Q: The target is a globin domain-containing protein from Mandibulata.

Target sequence: MTTLDESIQALENVDAFTAYLHQVGRSHTRVPGYKKEYFWRIQKPFLEAVSETLGDRYTENMETIYTVTIQFILETLVKGFEIGEKEKGV

Starting minibinder: PPPSFAEILSLFPQIGPDSPPIPIDPENEDELKEAFKPEIKEVIEKSDDGGDDEEVFLQFIRVALKAI

The two are predicted to dock like this:
Amino acid sequence: MTTLDESIQALENVDAFTAYLHQVGRSHTRVPGYKKEYFWRIQKPFLEAVSETLGDRYTENMETIYTVTIQFILETLVKGFEIGEKEKGV
Amino acid sequence: PPPSFAEILSLFPQIGPDSPPIPIDPENEDELKEAFKPEIKEVIEKSDDGGDDEEVFLQFIRVALKAI
């Protein structure tokens, strides 16, 4: 029987991480000329660097996990950026 | 099966805003990739000393977040 407490703690960590990412994304509105689309530009170079460095150790399962995770992070950063834009009138 | 968001986040240490960022410039994608590689290699070398896949994954995510 999985404990309810363990499930609640995991959900709270997701909320905390999401709030942190929103805050980071929001802070980027202070960078002149930064656009929300710029967050997405790190995805390809990061995933390629992982693949090239790991070489044959890089599996399809790892590719899926990293792609989904980085996509979630970038989507969340963009949402935070959009909140910051509304607050600052940019 | 892929890990859930809960499993992913349970592996994160606190990531602070004071971490030094890797500069992000749309015209420097190749430069950004080359900047990631030494940090990724460091994570791999440490994991070969007895790390597990969850810690390696977490450290890779920290590398990506430093670019942000």
């Amino acid at each position: 029987m999985t404990t309810l407490d363990e499930s609640i703690q995991a959900l709270e960590n997701v909320d905390a991480f999401t709030a942190y990412l929103h805050q980071v994304g929001r802070s980027h509105t202070r960078v002149p000329g930064y656009k929300k689309e710029y967050f997405w530009r790190i995805q390809k170079p990061f995933l390629e660097a992982v693949s090239e460095t790991l070489g044959d150790r890089y599996t399809e399962n790892m590719e899926t996990i990293y792609t989904v995770t980085i996509q979630f992070i970038l989507e969340t950063l963009v949402k935070g950026f959009e909140i910051g834009e509304k607050e600052k009138g940019v | 099966p892929p890990p859930s968001f809960a499993e992913i986040l349970s592996l994160f240490p606190q990531i602070g805003p004071d971490s030094p960022p890797i500069p992000i410039d749309p015209e420097n994608e190749d430069e950004l990739k080359e900047a990631f590689k030494p940090e990724i290699k460091e994570v791999i070398e440490k994991s070969d000393d007895g790390g597990d896949d969850e810690e390696v994954f977490l450290q890779f995510i920290r590398v990506a977040l430093k670019a942000i």

A: All structures and outcomes here are computational predictions, not experimental observations.

Q: What comes of editing the binder's glycine 16 to isoleucine and isoleucine 61 to methionine?

A: Gly16, in a loop, has no steady contact, while Ile61, in helix 3, rests on the target's Thr69 and Ile73. The pair scores above the start and becomes the working design. Ile16 meets the target's Phe17 and Tyr20, and Met61 its Phe46, Tyr66 and Thr69. Both plausibly bury more aromatic surface, though neither can be credited alone.

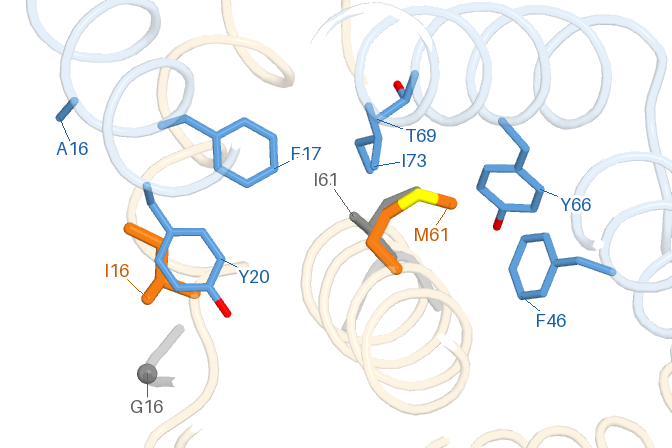
Edits at binder positions 16 and 61 near the target's Phe17, Tyr20, Phe46 and Tyr66, with old side chains gray, new ones orange and target residues blue. Throughout, dashed lines are the polar contacts of just the one model drawn; the description keeps to bonds found in a majority of the models.

Q: What about isoleucine 16 to lysine with methionine 61 to leucine?

A: These replace the residues holding those aromatic contacts. The design ranks lower and is dropped. Lys16 finds no steady partner, and Leu61 touches the target's Thr69 and Ile73, as isoleucine did. Losing contact with the rings on both fronts is the likely cost.

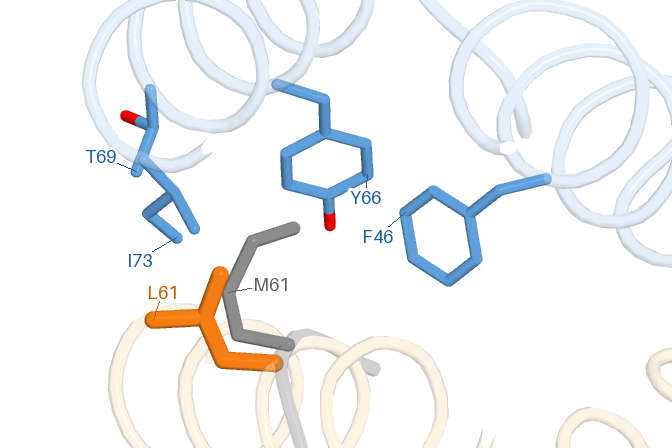
Methionine 61 to leucine, with the target's Phe46, Tyr66, Thr69 and Ile73.

Q: And phenylalanine 60 to valine?

A: In helix 3, Phe60 lies against the target's Val50, Leu54 and Tyr66. The design scores level with the working design, which stays. Val60 keeps the target's Tyr66 and picks up its Phe46, so a smaller hydrophobic residue seems adequate.

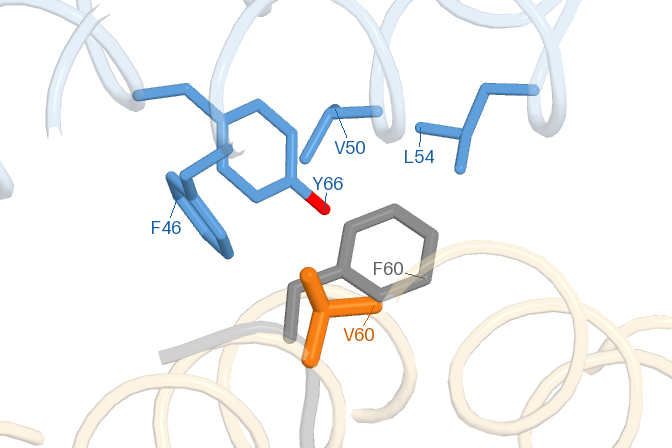
Phenylalanine 60 to valine, with the target's Phe46, Val50, Leu54 and Tyr66.

Q: Suppose phenylalanine 60 goes to leucine, and leucine 9 to glutamine?

A: Phe60 has the same three partners, and Leu9, in helix 1, only grazes the target's Asn13 and Val14. The ranking is about the same, so neither edit is kept. Gln9 settles against the target's Val14, and Leu60 retains its Val50 and Tyr66. Again, position 60 appears not to need a ring.

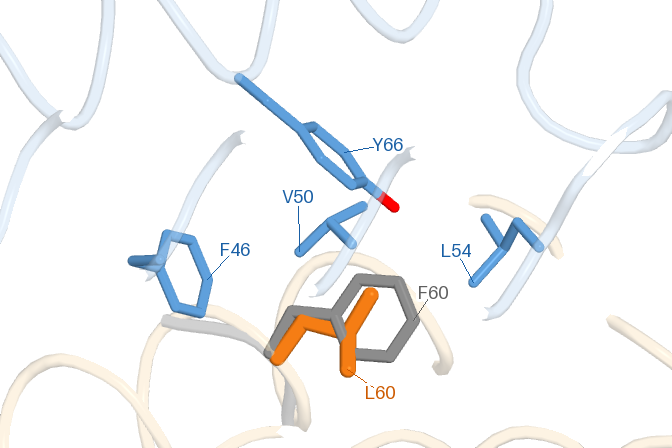
Phenylalanine 60 to leucine, with the target's Phe46, Val50, Leu54 and Tyr66.

Q: How does isoleucine 44 to glutamate fare with methionine 61 to leucine?

A: Ile44, in helix 2, touches the target's Leu54, and Met61 its Phe46, Tyr66 and Thr69. This scores below the working design and is discarded. Glu44 stays against the target's Leu54 and forms a salt bridge with its Arg57, but Leu61 keeps only the threonine contact. The bridge may not repay the lost packing, or the charge may itself be costly beside a leucine.

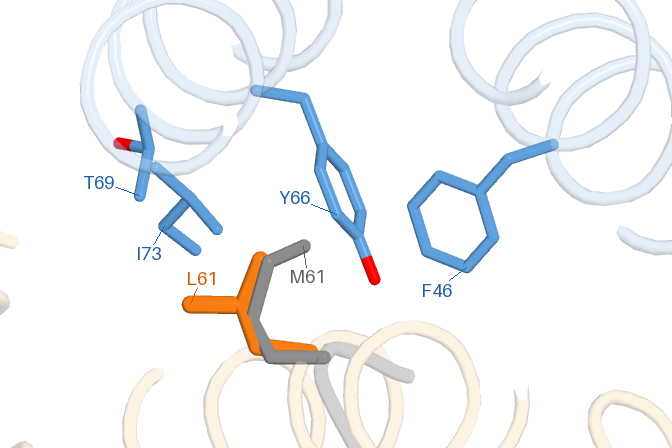
Methionine 61 to leucine, beside the target's Phe46, Tyr66, Thr69 and Ile73.

Q: What happens with proline 3 to leucine and proline 26 to leucine?

A: Both sit in loops. Pro3 brushes the target's Asn61 and Ile65, and the backbone at Pro26 hydrogen-bonds to its Arg41. The result ranks higher, and both edits carry forward. Leu3 has no steady contact in this model, and Leu26 hardly reaches the arginine, so contacts do not explain the gain.

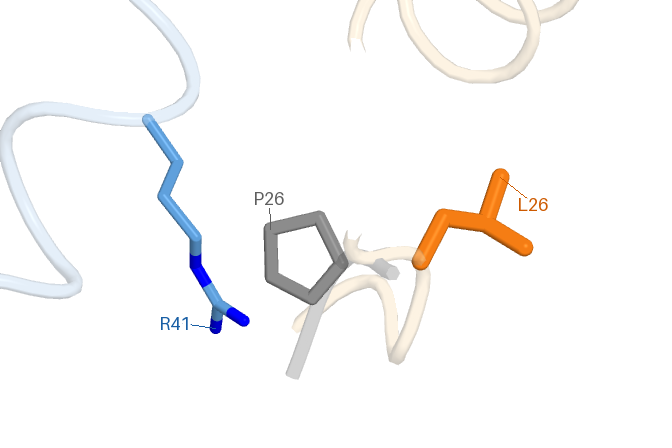
Proline 26 to leucine, with the target's Arg41.

Q: And isoleucine 15 to aspartate with proline 21 to histidine?

A: Ile15, in helix 1, has no steady partner, and the loop residue Pro21 leans on the target's Val24. The design ranks lower and is set aside. Neither new residue holds a contact, the pose shifts, and the binder's Ile16 leaves the target's Phe17. The edits may disturb how this stretch of binder sits.

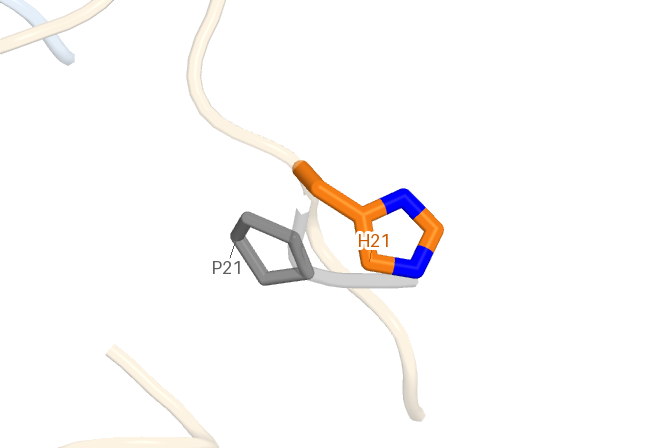
Proline 21 to histidine, with the old binder laid onto the new pose and no target residue close enough to draw.

Q: What about proline 21 to leucine with phenylalanine 57 to tryptophan?

A: Pro21 touches the target's Val24, and Phe57, in helix 3, its Ile65, Tyr66 and Thr69. The working design scores above this one and stays. Leu21 preserves the valine contact, while Trp57 hydrogen-bonds to the target's Thr69 but loses its Ile65. The larger ring may fit less well, or the loop may need proline's rigidity.

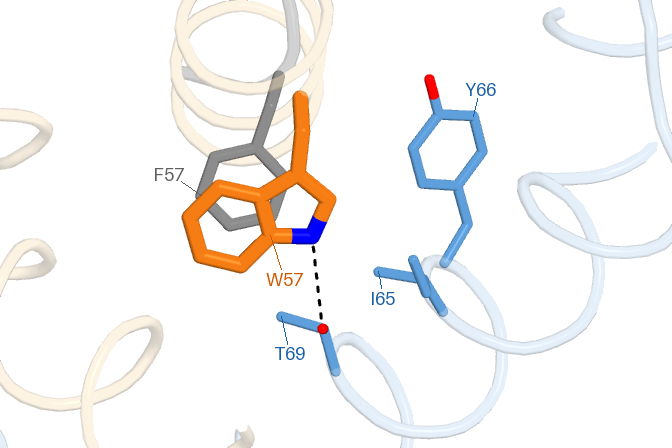
Phenylalanine 57 to tryptophan, with the target's Ile65, Tyr66 and Thr69.

Q: How about serine 10 to arginine and isoleucine 68 to leucine?

A: Ser10, in helix 1, skims the target's Asn13. Ile68, at the binder's C-terminus, contacts the target's Phe39, Ile42 and Leu77, with a backbone hydrogen bond to its His28. This ranks higher and becomes the working design. Arg10 gains a backbone hydrogen bond with the target's Asn13, and Leu68 trades the target's Phe39 for its Leu74, keeping the rest. Either the added bond or a better hydrophobic fit could be responsible.

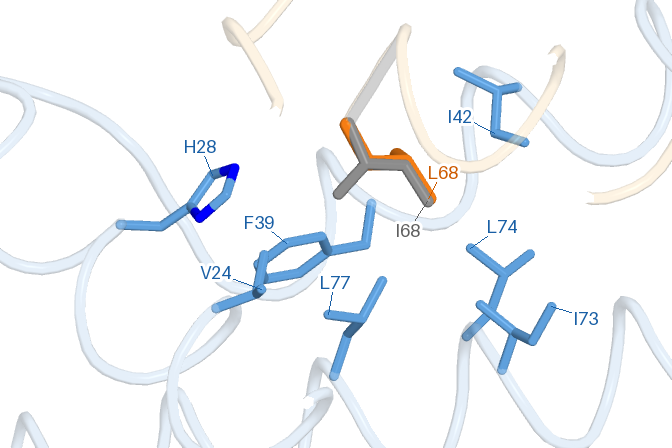
Isoleucine 68 to leucine, with target residues including His28, Phe39, Ile42, Leu74 and Leu77.

Q: What does leucine 32 to alanine do?

A: Leu32, in helix 2, sits against the target's Arg41, Ile42 and Pro45. The design scores above the working design and replaces it. Ala32 touches only the proline, while the binder's Leu26 now reaches the target's Ile42. The smaller, helix-favoring residue may relieve crowding and let the loop approach.

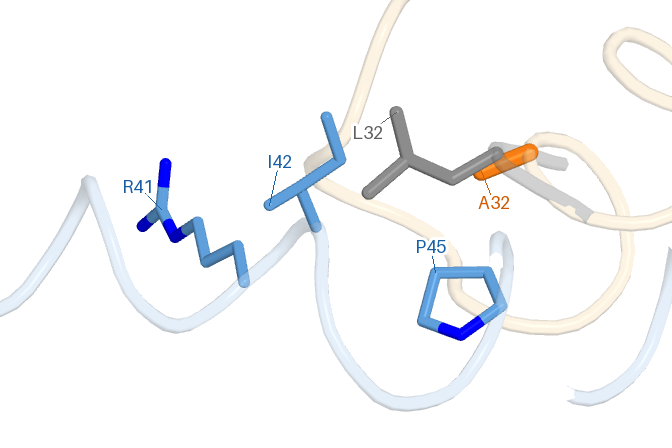
Leucine 32 to alanine, with the target's Arg41, Ile42 and Pro45.

Q: And lysine 66 to serine?

A: Lys66, in helix 3, makes no lasting contact with the target. The design ranks about level, and the edit is not kept. Ser66 has no partner either, which probably explains the indifference.

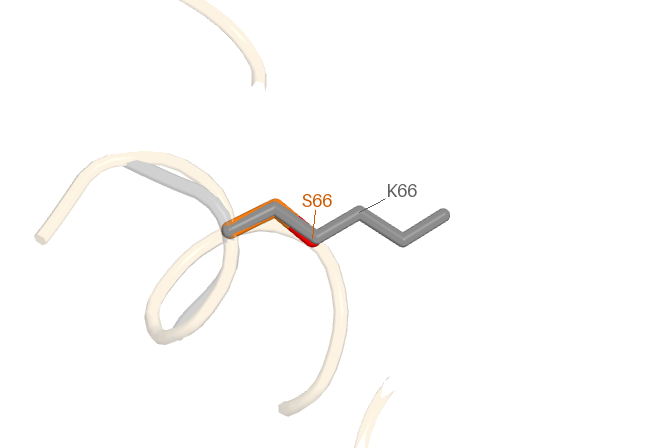
Lysine 66 to serine, with no target residue near enough to draw.

Q: What follows from phenylalanine 5 to leucine and glutamate 27 to aspartate?

A: Phe5, in helix 1, rests on the target's Ile65 and Val68, and the loop residue Glu27 just reaches its Arg41. The design scores about the same, so the working design stands. Leu5 loses those contacts, while Asp27 forms a salt bridge with the arginine. The effects may cancel, or both may be small.

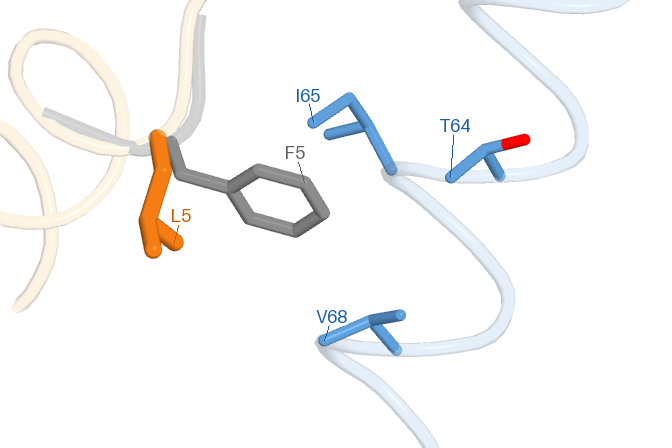
Phenylalanine 5 to leucine, with the target's Thr64, Ile65 and Val68.

Q: What about phenylalanine 36 to leucine with alanine 64 to tyrosine?

A: Phe36, in helix 2, covers the target's Ile42, Pro45 and Phe46, and Ala64, in helix 3, also meets that phenylalanine. The design ranks far lower and is dropped. Leu36 loses the target's Ile42, while Tyr64 contacts its Ile42, Phe46, Ile70 and Ile73. Despite those additions, tyrosine may overfill a tight space, as the binder's Val63 leaves the target's Phe46. Removing the ring at 36 could also contribute.

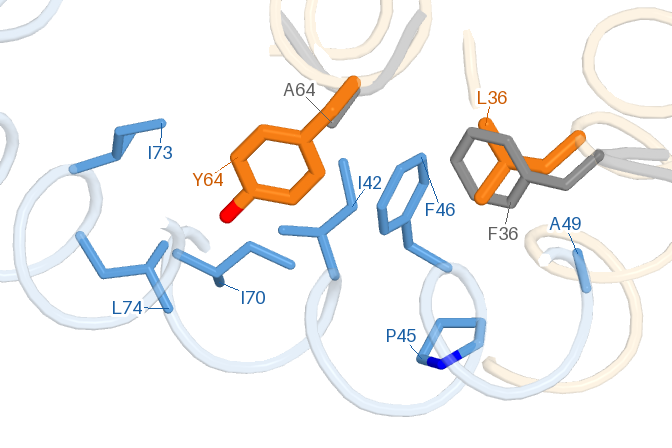
Alanine 64 to tyrosine and phenylalanine 36 to leucine, with target residues including Ile42, Pro45, Phe46, Ile70 and Ile73.

Q: And isoleucine 16 to lysine with alanine 67 to phenylalanine?

A: Ile16 lies on the target's Phe17 and Tyr20, and Ala67, in helix 3, grazes its Ile42. This scores below the working design, which is retained. Lys16 keeps only the tyrosine, and Phe67 finds no steady partner. A charged residue again seems a poor match for the aromatic patch, though both designs with Lys16 carry a second edit.

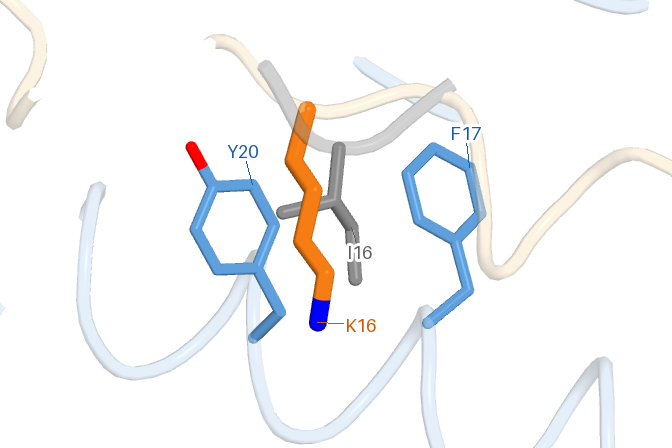
Isoleucine 16 to lysine, with the target's Phe17 and Tyr20.

Q: How does isoleucine 40 to threonine fare?

A: Ile40, in helix 2, nestles against the target's Val50 and Thr53. The design scores far below the working design and is discarded. Thr40 scarcely reaches the target's Thr53, and the binder's Ile44 and Phe60 both lose the target's Leu54. A smaller, polar side chain here probably loosens the surrounding hydrophobic cluster.

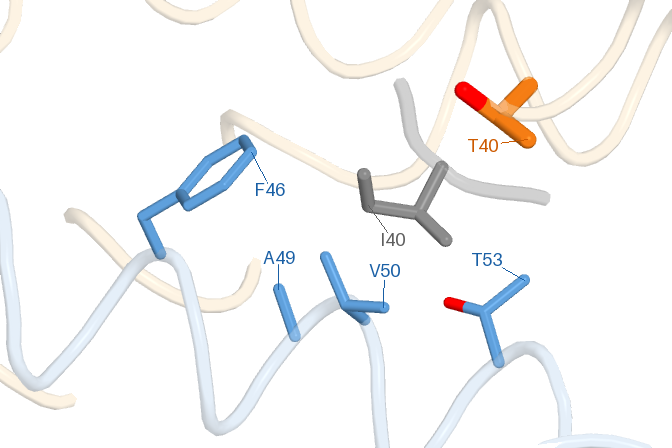
Isoleucine 40 to threonine, with the target's Phe46, Ala49, Val50 and Thr53.

Q: What about phenylalanine 12 to methionine and lysine 33 to isoleucine?

A: Phe12, in helix 1, touches the target's Val14, Phe17 and Phe72. Lys33, in helix 2, runs along its Pro45, Glu48 and Ala49 and forms a salt bridge with its Glu52. The ranking barely moves, and neither edit is adopted. Met12 keeps all three partners, and Ile33 loses only the target's Glu52, suggesting that this bridge is dispensable while the packing remains.

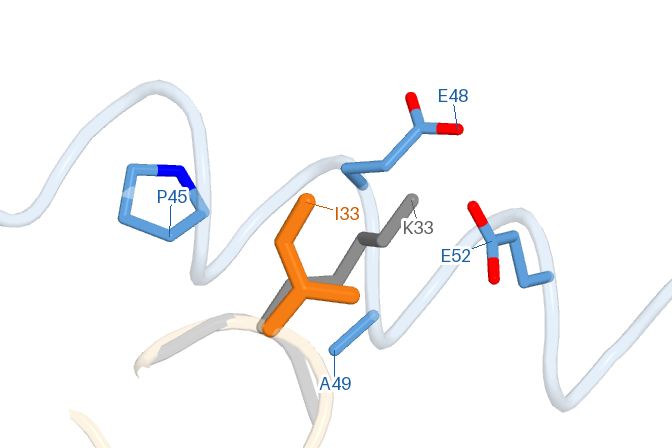
Lysine 33 to isoleucine, with the target's Pro45, Glu48, Ala49 and Glu52.

Q: And phenylalanine 12 to isoleucine with alanine 64 to arginine?

A: Phe12 has those same partners, and Ala64 faces the target's Phe46. This ranks far lower and is dropped. The binder adopts a different pose, with Ile12 on the target's Ile73 and Arg64 on its Phe72. A long, charged residue probably cannot fit where alanine sat, though the branched Ile12 may share the blame.

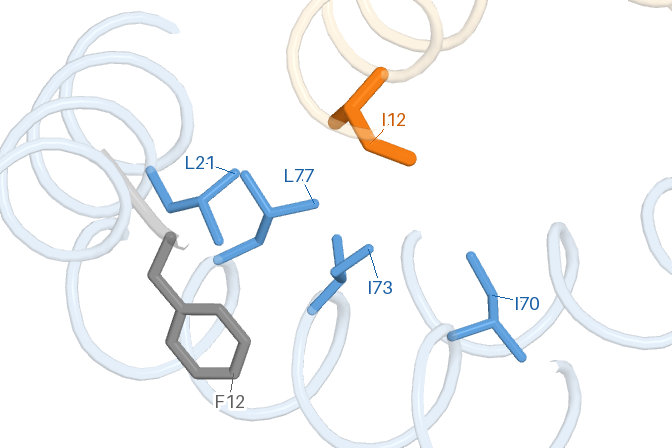
Phenylalanine 12 to isoleucine, with the old binder laid onto the new pose and the target's Leu21, Ile70, Ile73 and Leu77.

Q: Which design is best overall?

A: The one combining Leu3, Arg10, Ile16, Leu26, Ala32, Met61 and Leu68 in the binder. It ranks far higher than the start, with a confidently predicted interface.

Final sequence: PPLSFAEILRLFPQIIPDSPPIPIDLENEDEAKEAFKPEIKEVIEKSDDGGDDEEVFLQFMRVALKAL

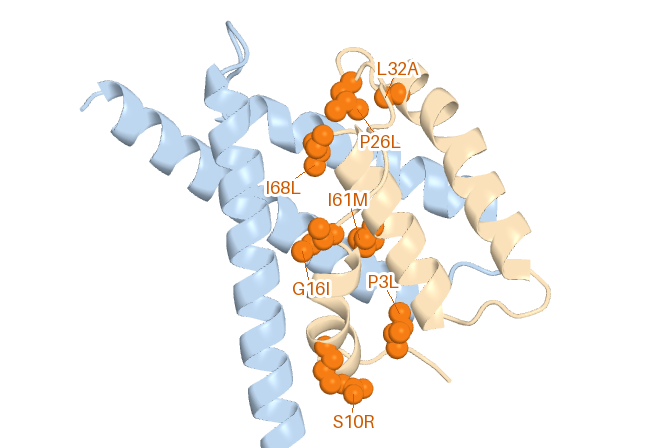
The whole final complex, with the target pale blue, the binder pale orange and side chains that differ from the start as orange spheres.

Q: What does this target want from a binder?

A: The predictions favor hydrophobic side chains of well-matched size. The binder's Phe36, Ile40, Phe57 and Met61 cover the target's surface around Phe46, Val50 and Tyr66, with the clearest evidence for Ile40. Binder positions 12 and 16 suit nonpolar residues against the target's Phe17: phenylalanine or methionine at 12, and isoleucine at 16. Alanine is favored at 32 and apparently at 64, while 60 accepts several hydrophobic residues and 66 tolerates serine.

The predictions argue against threonine at 40 and, less certainly because those edits come in pairs, against bulk at 64, lysine at 16, leucine at 61 and replacing Pro21. Designs that add salt bridges show no gain, so preserving close hydrophobic packing looks the better route to predicted binding.